# Nanobody mutations at the helix and strand surface of pyridoxal 4-dehydrogenase

A phenylalanine projects from a helix of pyridoxal 4-dehydrogenase from Enterobacterales, amid leucines and valines that form a hydrophobic patch. A 117-residue nanobody directed at this patch was mutated stepwise, and each variant was compared with the best design so far, called the reference. All structures and binding effects described here were computed, not measured.

Target sequence: MSGLLAGKRIVVTGAARGLGRSFAAAVAQAGASVVMCDILAEELQDSAASLREQGAQVEAQVIDLASPQSITAAFSAIAKGGAIDGLVNNRRDGNRCRWQNHDGIRH

Starting nanobody sequence: EVQLVESGGGLVQTGGSLRLSCTASGSISNLLGMGWYRQVPGTQYELVAGITSAGNIEYEDSVKGRFTISRDNAKNTLYLQMNSLKPEDTGMYYCAGLSVRSLETSWGQGTQVTVSS

Modelled complex:
């Protein structure tokens, strides 16, 4: 797994804690830079800082996935930081949090 | 894309045990991570337990010491051993997996766990 995602930039939702945080760590360990997303702003910053201390290339982006306006603003900010190569969505399917897995961002 | 099928749910009394299985349609060695979520009807989904390809394991605080996540790469199966079950563990349990190649999260259809008094 190490280096398999080298040079990739991956968005991970639900990344402040739990399985999403663990997936963010695994994606980073595979060589990616990670944009960690969550509504839990303080916990997200703490988790991102913890992963950075472990050598991960991560950034934090607060997003409210129930708000189309928040989604649009967050992804615009993310896109300004470079291309997005993939999305890991840690929310159970069938709700409002669906994104496409390619360079483009869909709302 | 990997397909996941959960099994092993059922009705059990408080203090009982169940073992959930999640069988994948492809090799779980190609997954960056897998996990179990649960939902009580009318509530949000919550993490129960997760395991990454590197072997890192995380549990929800309320299940620590009672639940054990494990995997068998040869059988392409993720397990959740659930001991000392409580009524508050009742819910629909879902398996999820993150593909290394597609970066898509796949979800199973769920298996019901009901813990009676």
């Amino acid at each position: 797994m190490s280096g398999l995602l080298a040079g990739k930039r991956i968005v991970v939702t639900g990344a402040a804690r739990g399985l999403g945080r663990s997936f963010a760590a695994a994606v980073a360990q595979a060589g990616a830079s990670v944009v960690m997303c969550d509504i839990l702003a303080e916990e997200l910053q703490d988790s991102a800082a913890s992963l950075r201390e472990q050598g991960a290339q991560v950034e934090a982006q607060v997003i409210d996935l129930a708000s189309p306006q928040s989604i649009t603003a967050a992804f615009s900010a993310i896109a300004k930081g470079g291309a997005i190569d993939g999305l890991v969505n840690n929310r159970r399917d069938g709700n409002r949090c669906r994104w496409q897995n390619h360079d483009g961002i869909r709302h | 894309e990997v397909q996941l099928v959960e099994s092993g749910g059922g009705l059990v009394q408080t203090g009982g045990s169940l073992r959930l299985s999640c069988t994948a349609s492809g090799s779980i060695s190609n997954l960056l991570g897998m996990g179990w979520y649960r939902q009580v009807p009318g509530t949000q989904y919550e993490l129960v337990a997760g395991i990454t390809s590197a072997g890192n394991i995380e549990y929800e605080d309320s299940v620590k010491g009672r639940f054990t996540i494990s995997r068998d790469n040869a059988k392409n199966t993720l397990y959740l051993q659930m001991n000392s079950l409580k009524p508050e563990d009742t819910g629909m349990y879902y398996c999820a997996g993150l593909s290394v190649r597609s970066l898509e999260t796949s979800w199973g259809q769920g298996t019901q766990v009901t813990v009676s008094s």

Numbering runs sequentially along each chain and follows no antibody scheme. Mutations always refer to the nanobody. At the start, its CDR3 residues Leu98, Val100 and Leu103 covered target Phe23, Val88, Met1, Leu4 and Ile10. CDR2 lay along the target helix, where the nanobody's Glu58 formed hydrogen bonds with Ser22 and the backbone of Gly18.

## Asn56Ser

Asn56, in CDR2, had no lasting contact with the target. Changing it to serine was predicted to be helpful. Ser56 formed a hydrogen bond with target Gln29, which also gained a hydrogen bond from nanobody Thr52 and a contact with nanobody Ala54. The shorter side chain probably let the loop settle against this polar part of the helix. The variant became the reference.

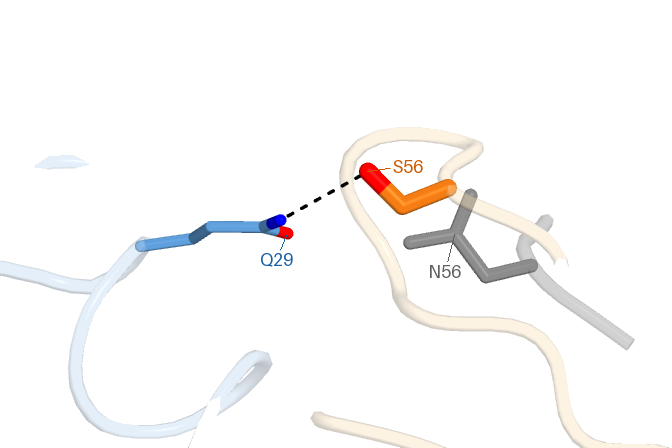
Asn56Ser beside target Gln29, with the old side chain in gray, the new one in orange and target residues in blue. Only one of the repeated predictions is pictured each time, with dashes for its possible hydrogen bonds; the text follows the consensus of the predictions, so the two can differ.

## Ala96Val

Ala96, at the base of CDR3, only grazed target Leu19. Valine there was predicted to be harmless but no improvement, and was not kept. It reached target Leu19 and Phe23, while nanobody Tyr45 gained a hydrogen bond to target Arg92. The site evidently had room for a branched side chain, but the added contacts brought no clear benefit.

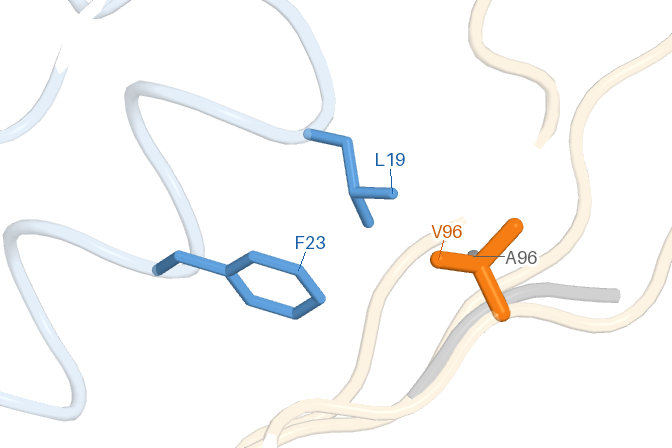
Ala96Val with target Leu19 and Phe23.

## Ala54His and Leu98Met

Ala54 rested against target Gln29, and Leu98 against target Phe23 and Val88. Replacing them with histidine and methionine was expected to reduce affinity sharply. No reliable binding arrangement emerged, and the pair was discarded. Histidine may have crowded the helix, or flexible methionine may have fitted the patch poorly; the two effects could not be separated.

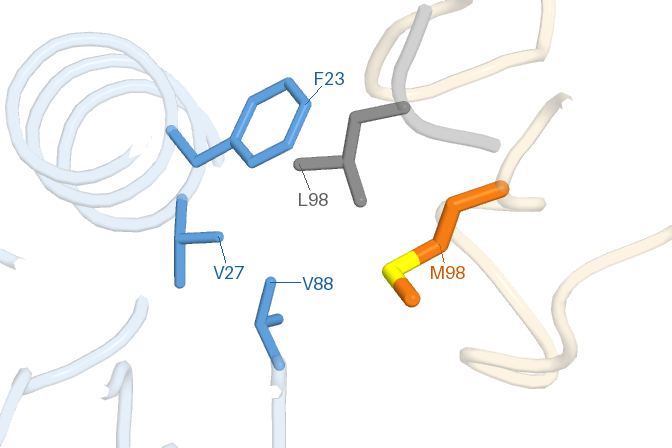
Leu98Met with target Phe23, Val27 and Val88.

## Ser29Trp and Thr52Ile

Ser29, in CDR1, brushed target Met1, while Thr52 touched target Ala26 and hydrogen-bonded to Gln29. With tryptophan and isoleucine in their places, predicted affinity was essentially unchanged, and the reference stood.

Trp29 found no steady partner. Ile52, lacking a hydroxyl, gave up the hydrogen bond and lay against target Ser22, Ala25 and Ala26. The nanobody shifted, bringing its Ser53 to target Gln29 but losing contacts made by its Leu47, Ala54 and Val100. Gains and losses may have cancelled.

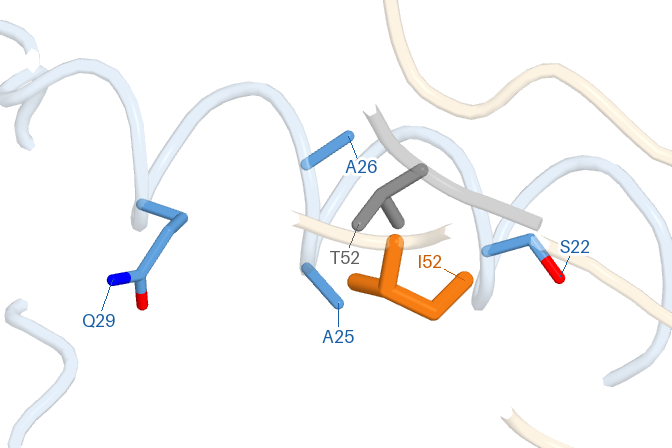
Thr52Ile with target Ser22, Ala25, Ala26 and Gln29.

## Ser29Gln and Leu31Met

Both Ser29 and Leu31 of CDR1 made only glancing contact with target Met1. Glutamine and methionine together were predicted to be harmless, without any gain, and were not retained. Neither engaged the target consistently, which suggested that their faint contacts with Met1 mattered little.

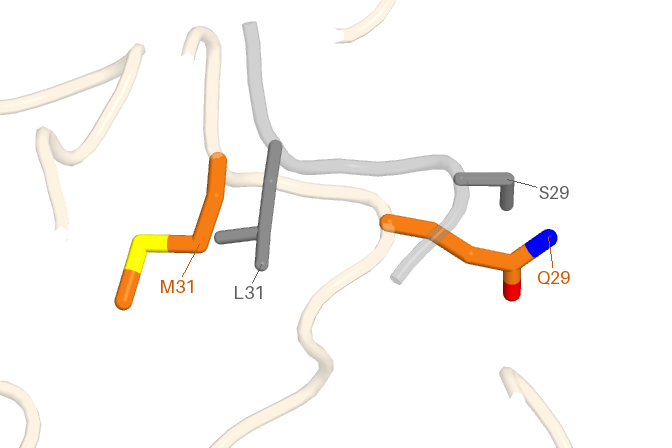
Leu31Met and Ser29Gln, with no target residue near enough to be drawn.

## Leu31Ala

Leu31, with its marginal contact to target Met1, was next shortened to alanine. This was predicted to destabilize the complex severely, and the variant was dropped. It could not be placed on the target with confidence. The interface contacts did not explain so large an effect. Since methionine had been tolerated, a medium-sized hydrophobic side chain may be needed to support CDR1 itself.

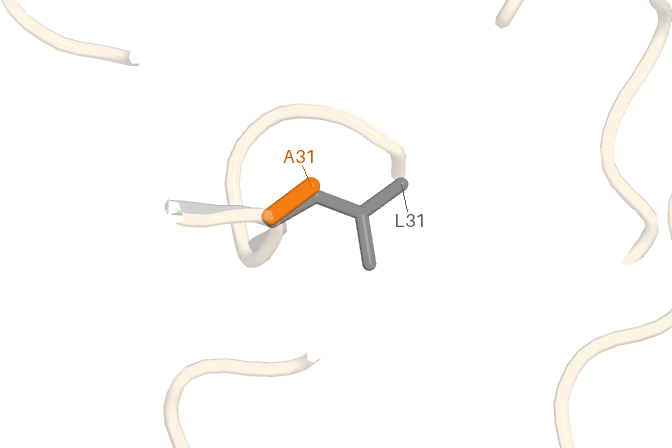
Leu31Ala, laid onto the reference pose, with no target residue near enough to be drawn.

## Leu103Glu

Leu103, in CDR3, lay against target Ile10, Gly86 and Val88. Glutamate at this position was predicted to be very harmful and was rejected. The model offered no dependable pose. A carboxylate pressed against these nonpolar strand residues would lose its surrounding water with little compensation, a likely cause of the loss.

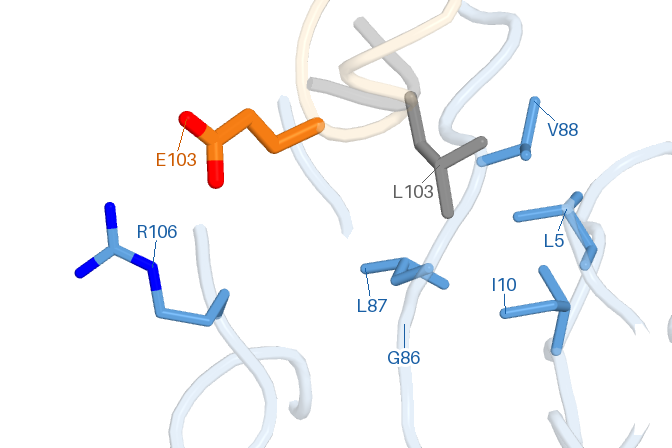
Leu103Glu, laid onto the reference pose, with target Leu5, Ile10, Gly86, Leu87, Val88 and Arg106.

## Leu98Arg

Leu98, which covered target Phe23 and Val88, was replaced by arginine. The variant was predicted to bind more tightly and became the reference.

Arg98 kept both contacts, and the nanobody changed position. Its Leu32 now met target Phe23 and Ala26. Its Tyr37 moved from target Leu19 to Trp99, while its Tyr45 and Leu47 lost target Arg92 and Gly18, respectively. Arginine's long aliphatic stem can stand in for leucine while carrying its charge toward more polar surroundings. That reach, together with the closer fit of Leu32, plausibly explained the gain.

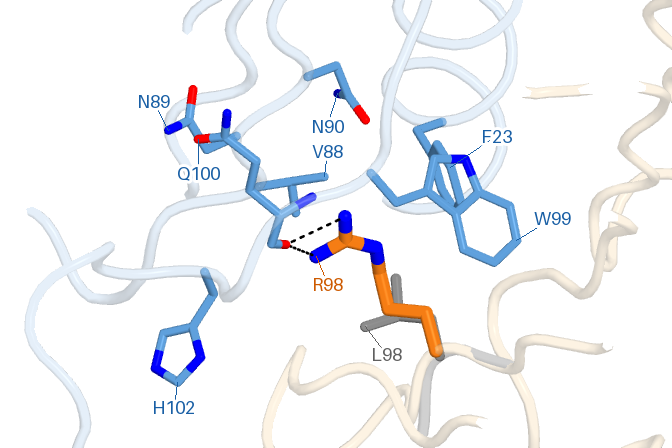
Leu98Arg, with the old binder laid onto the new pose, among target Phe23, Val88, Asn89, Asn90, Trp99, Gln100 and His102.

## Met34Phe

Met34, in CDR1, made no persistent target contact. Phenylalanine there was expected to reduce affinity, so methionine stayed. The new ring did not engage the target either, leaving no direct explanation at the interface. This position usually faces the nanobody core, where a rigid ring might disturb the support of the loops.

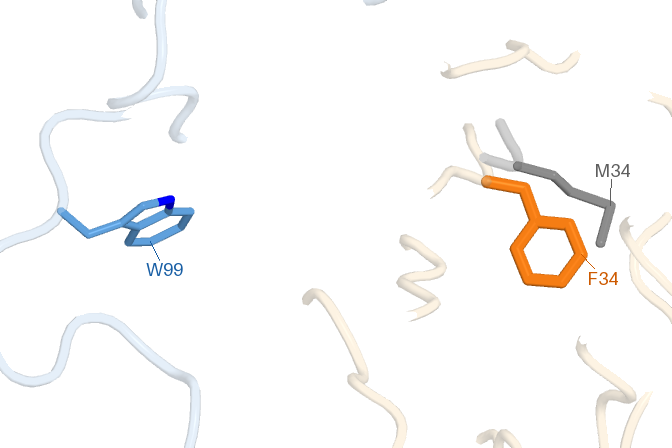
Met34Phe with target Trp99.

## Gly35Thr and Ala54Pro

Gly35, in CDR1, had no regular target partner, and Ala54 now only skimmed target Ala26 and Gln29. Threonine and proline together were predicted to stabilize the complex, and both were carried into a new reference.

Thr35 reached target Leu19, and Pro54 sat firmly against target Ala26 and Gln29. Threonine may have filled a small gap, while proline may have stiffened CDR2 and added a compact nonpolar surface. Neither was tested alone, so the credit belonged to the pair.

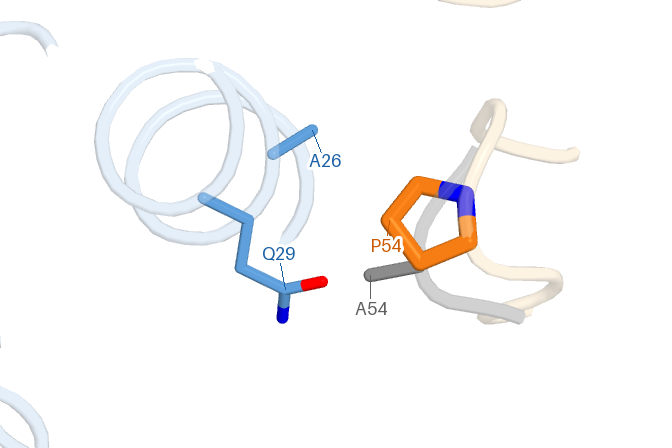
Ala54Pro with target Ala26 and Gln29.

## Gly50Leu

Gly50, in CDR2, lay just within reach of target Leu19. The leucine variant was predicted to bind far more weakly and was set aside. Leu50 did contact target Leu19 and Phe23, and nanobody Gln44 and Tyr45 picked up target Asp93 and Arg96. However, nanobody Glu58 lost its contact with target Leu19. The added bulk probably acted as a wedge where the helix needed to approach closely.

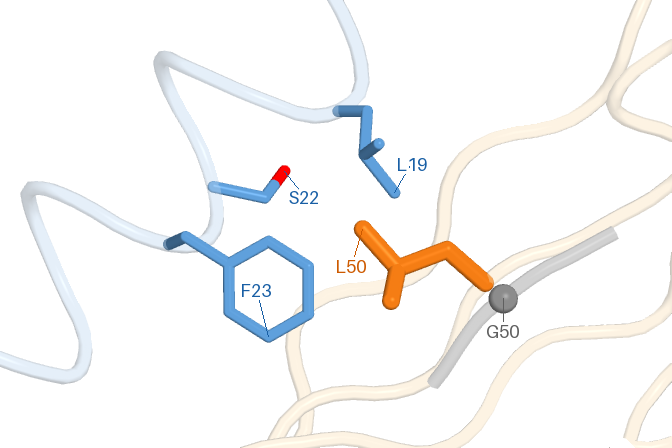
Gly50Leu with target Leu19, Ser22 and Phe23.

## Leu32Phe

Leu32, in CDR1, nestled against target Phe23, Ala26 and Val27. Enlarging it to phenylalanine was predicted to be strongly harmful, and leucine was retained. The ring kept target Phe23 and Val27 but exchanged Ala26 for Val88, which nanobody Leu103 no longer touched. The larger residue appeared to compete with CDR3 for the same space.

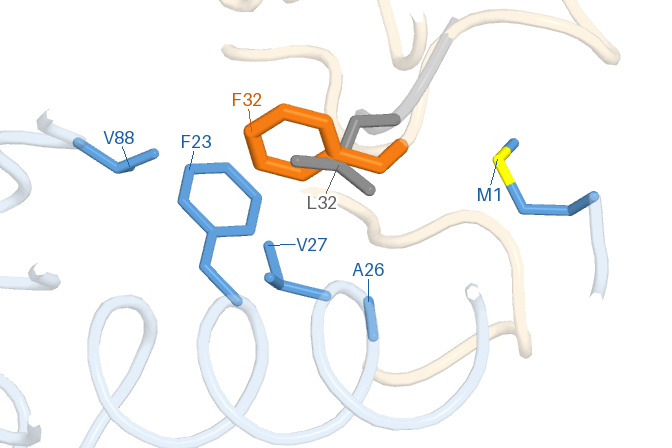
Leu32Phe with target Met1, Phe23, Ala26, Val27 and Val88.

## Arg98Leu and Val100Ala

In the current reference, Arg98 touched target Phe23 and Val88 and also hydrogen-bonded to the backbone of Asn89. Val100 contacted target Met1, Leu4 and Leu5. Restoring leucine and shortening the valine to alanine was expected to reduce affinity, and the reference was kept.

Leu98 preserved the nonpolar contacts but not the hydrogen bond, and Ala100 scarcely reached target Leu4. The pose moved: nanobody Leu32 lost target Phe23 and Ala26, and nanobody Leu47 slid from target Leu19 to Gly18. New contacts from nanobody Thr35 and Thr52 apparently did not compensate. Either mutation could have contributed.

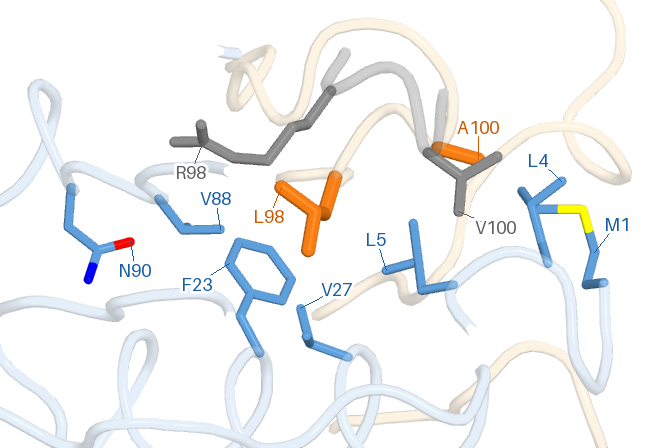
Arg98Leu and Val100Ala with target Met1, Leu4, Leu5, Phe23, Val27, Val88 and Asn90.

## Ser53Leu and Arg98Leu

Ser53, in CDR2, touched target Met1, while Arg98 linked target Phe23, Val88 and Asn89. Leucine at both positions was predicted to destabilize the complex greatly, and neither was adopted.

Leu53 made no stable contact, and Leu98 retained only target Val88. As the pose shifted, nanobody Thr52 moved from target Ser22 to Ala26, and nanobody Leu32 again lost target Phe23 and Ala26. This recurrence suggested that Arg98 helped hold Leu32 against the helix, although Ser53Leu may have added to the damage.

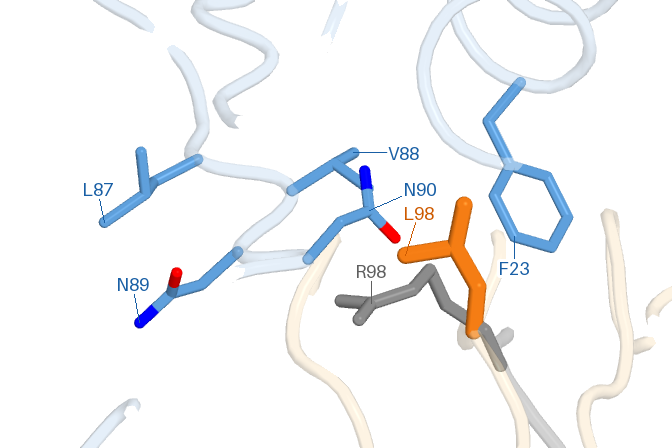
Arg98Leu with target Phe23, Leu87, Val88, Asn89 and Asn90.

## Leu31Phe and Arg98Leu

Leu31, at the fringe of target Met1, became phenylalanine, while Arg98, on target Phe23, Val88 and Asn89, reverted to leucine. Much weaker binding was predicted, and the variant was abandoned. No trustworthy complex was obtained. Loss of arginine's hydrogen bond and an ill-fitting ring within CDR1 were both possible causes.

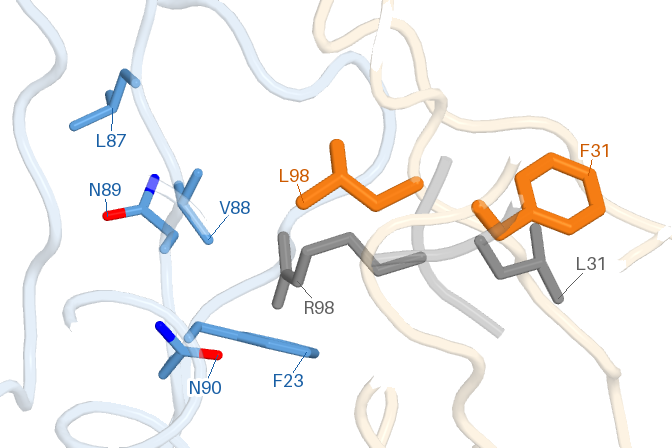
Arg98Leu, made together with Leu31Phe, shown with target Phe23, Leu87, Val88, Asn89 and Asn90.

## Gly50Tyr and Arg98Val

Gly50, close to target Leu19, became tyrosine, and Arg98, spanning target Phe23, Val88 and Asn89, became valine. The combination was predicted to be severely harmful, leaving the reference unchanged. Its position on the target remained unresolved. Tyrosine may have crowded the helix, as leucine seemed to, and valine could not supply arginine's side-chain hydrogen bond. Their separate effects were unknown.

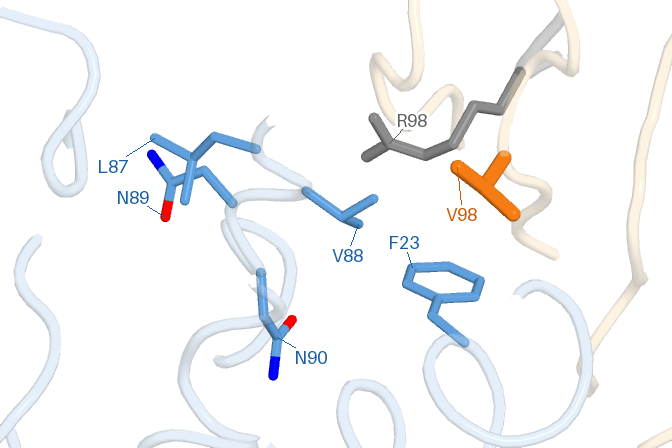
Arg98Val with target Phe23, Leu87, Val88, Asn89 and Asn90.

## The resulting design

The best design carried Gly35Thr, Ala54Pro, Asn56Ser and Leu98Arg. It was predicted to bind far more tightly than the starting nanobody, with moderate confidence in the modeled interface. Ser56 no longer made steady target contact in this pose.

Final nanobody sequence: EVQLVESGGGLVQTGGSLRLSCTASGSISNLLGMTWYRQVPGTQYELVAGITSPGSIEYEDSVKGRFTISRDNAKNTLYLQMNSLKPEDTGMYYCAGRSVRSLETSWGQGTQVTVSS

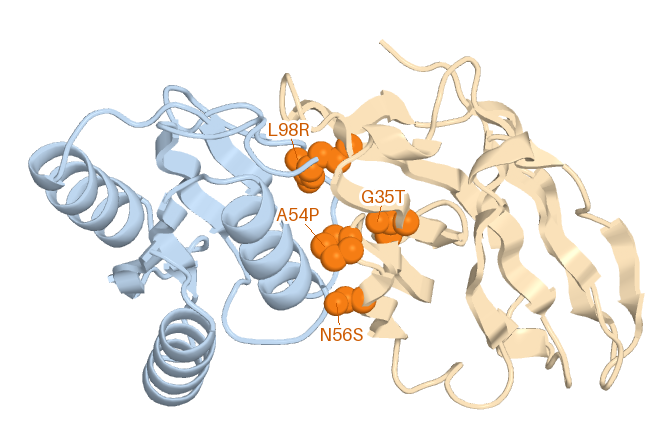
The final complex, with the target in pale blue, the nanobody in pale orange and side chains that differ from the start as orange spheres.

## What the predictions favor at this site

The predictions favored closely fitted aliphatic surfaces around target Phe23 and Val88. Nanobody position 32 preferred leucine to phenylalanine, and position 103 preferred leucine to a negative charge. Position 98 did best with arginine, whose stem covered the patch while it hydrogen-bonded to the backbone of target Asn89. Nanobody Val100 extended this surface to target Met1, Leu4 and Leu5.

Along the helix, the favored design used compact side chains: Thr35 at target Leu19 and Pro54 at target Ala26 and Gln29. Nanobody Leu47 and Thr52 added packing, and Glu58 supplied a hydrogen bond to target Ser22.

The predictions argued against bulk at nanobody position 50, phenylalanine at 34 and shortening Leu31, even though these residues had little or no target contact. Extra contacts alone did not ensure tighter predicted binding, particularly when they displaced existing ones.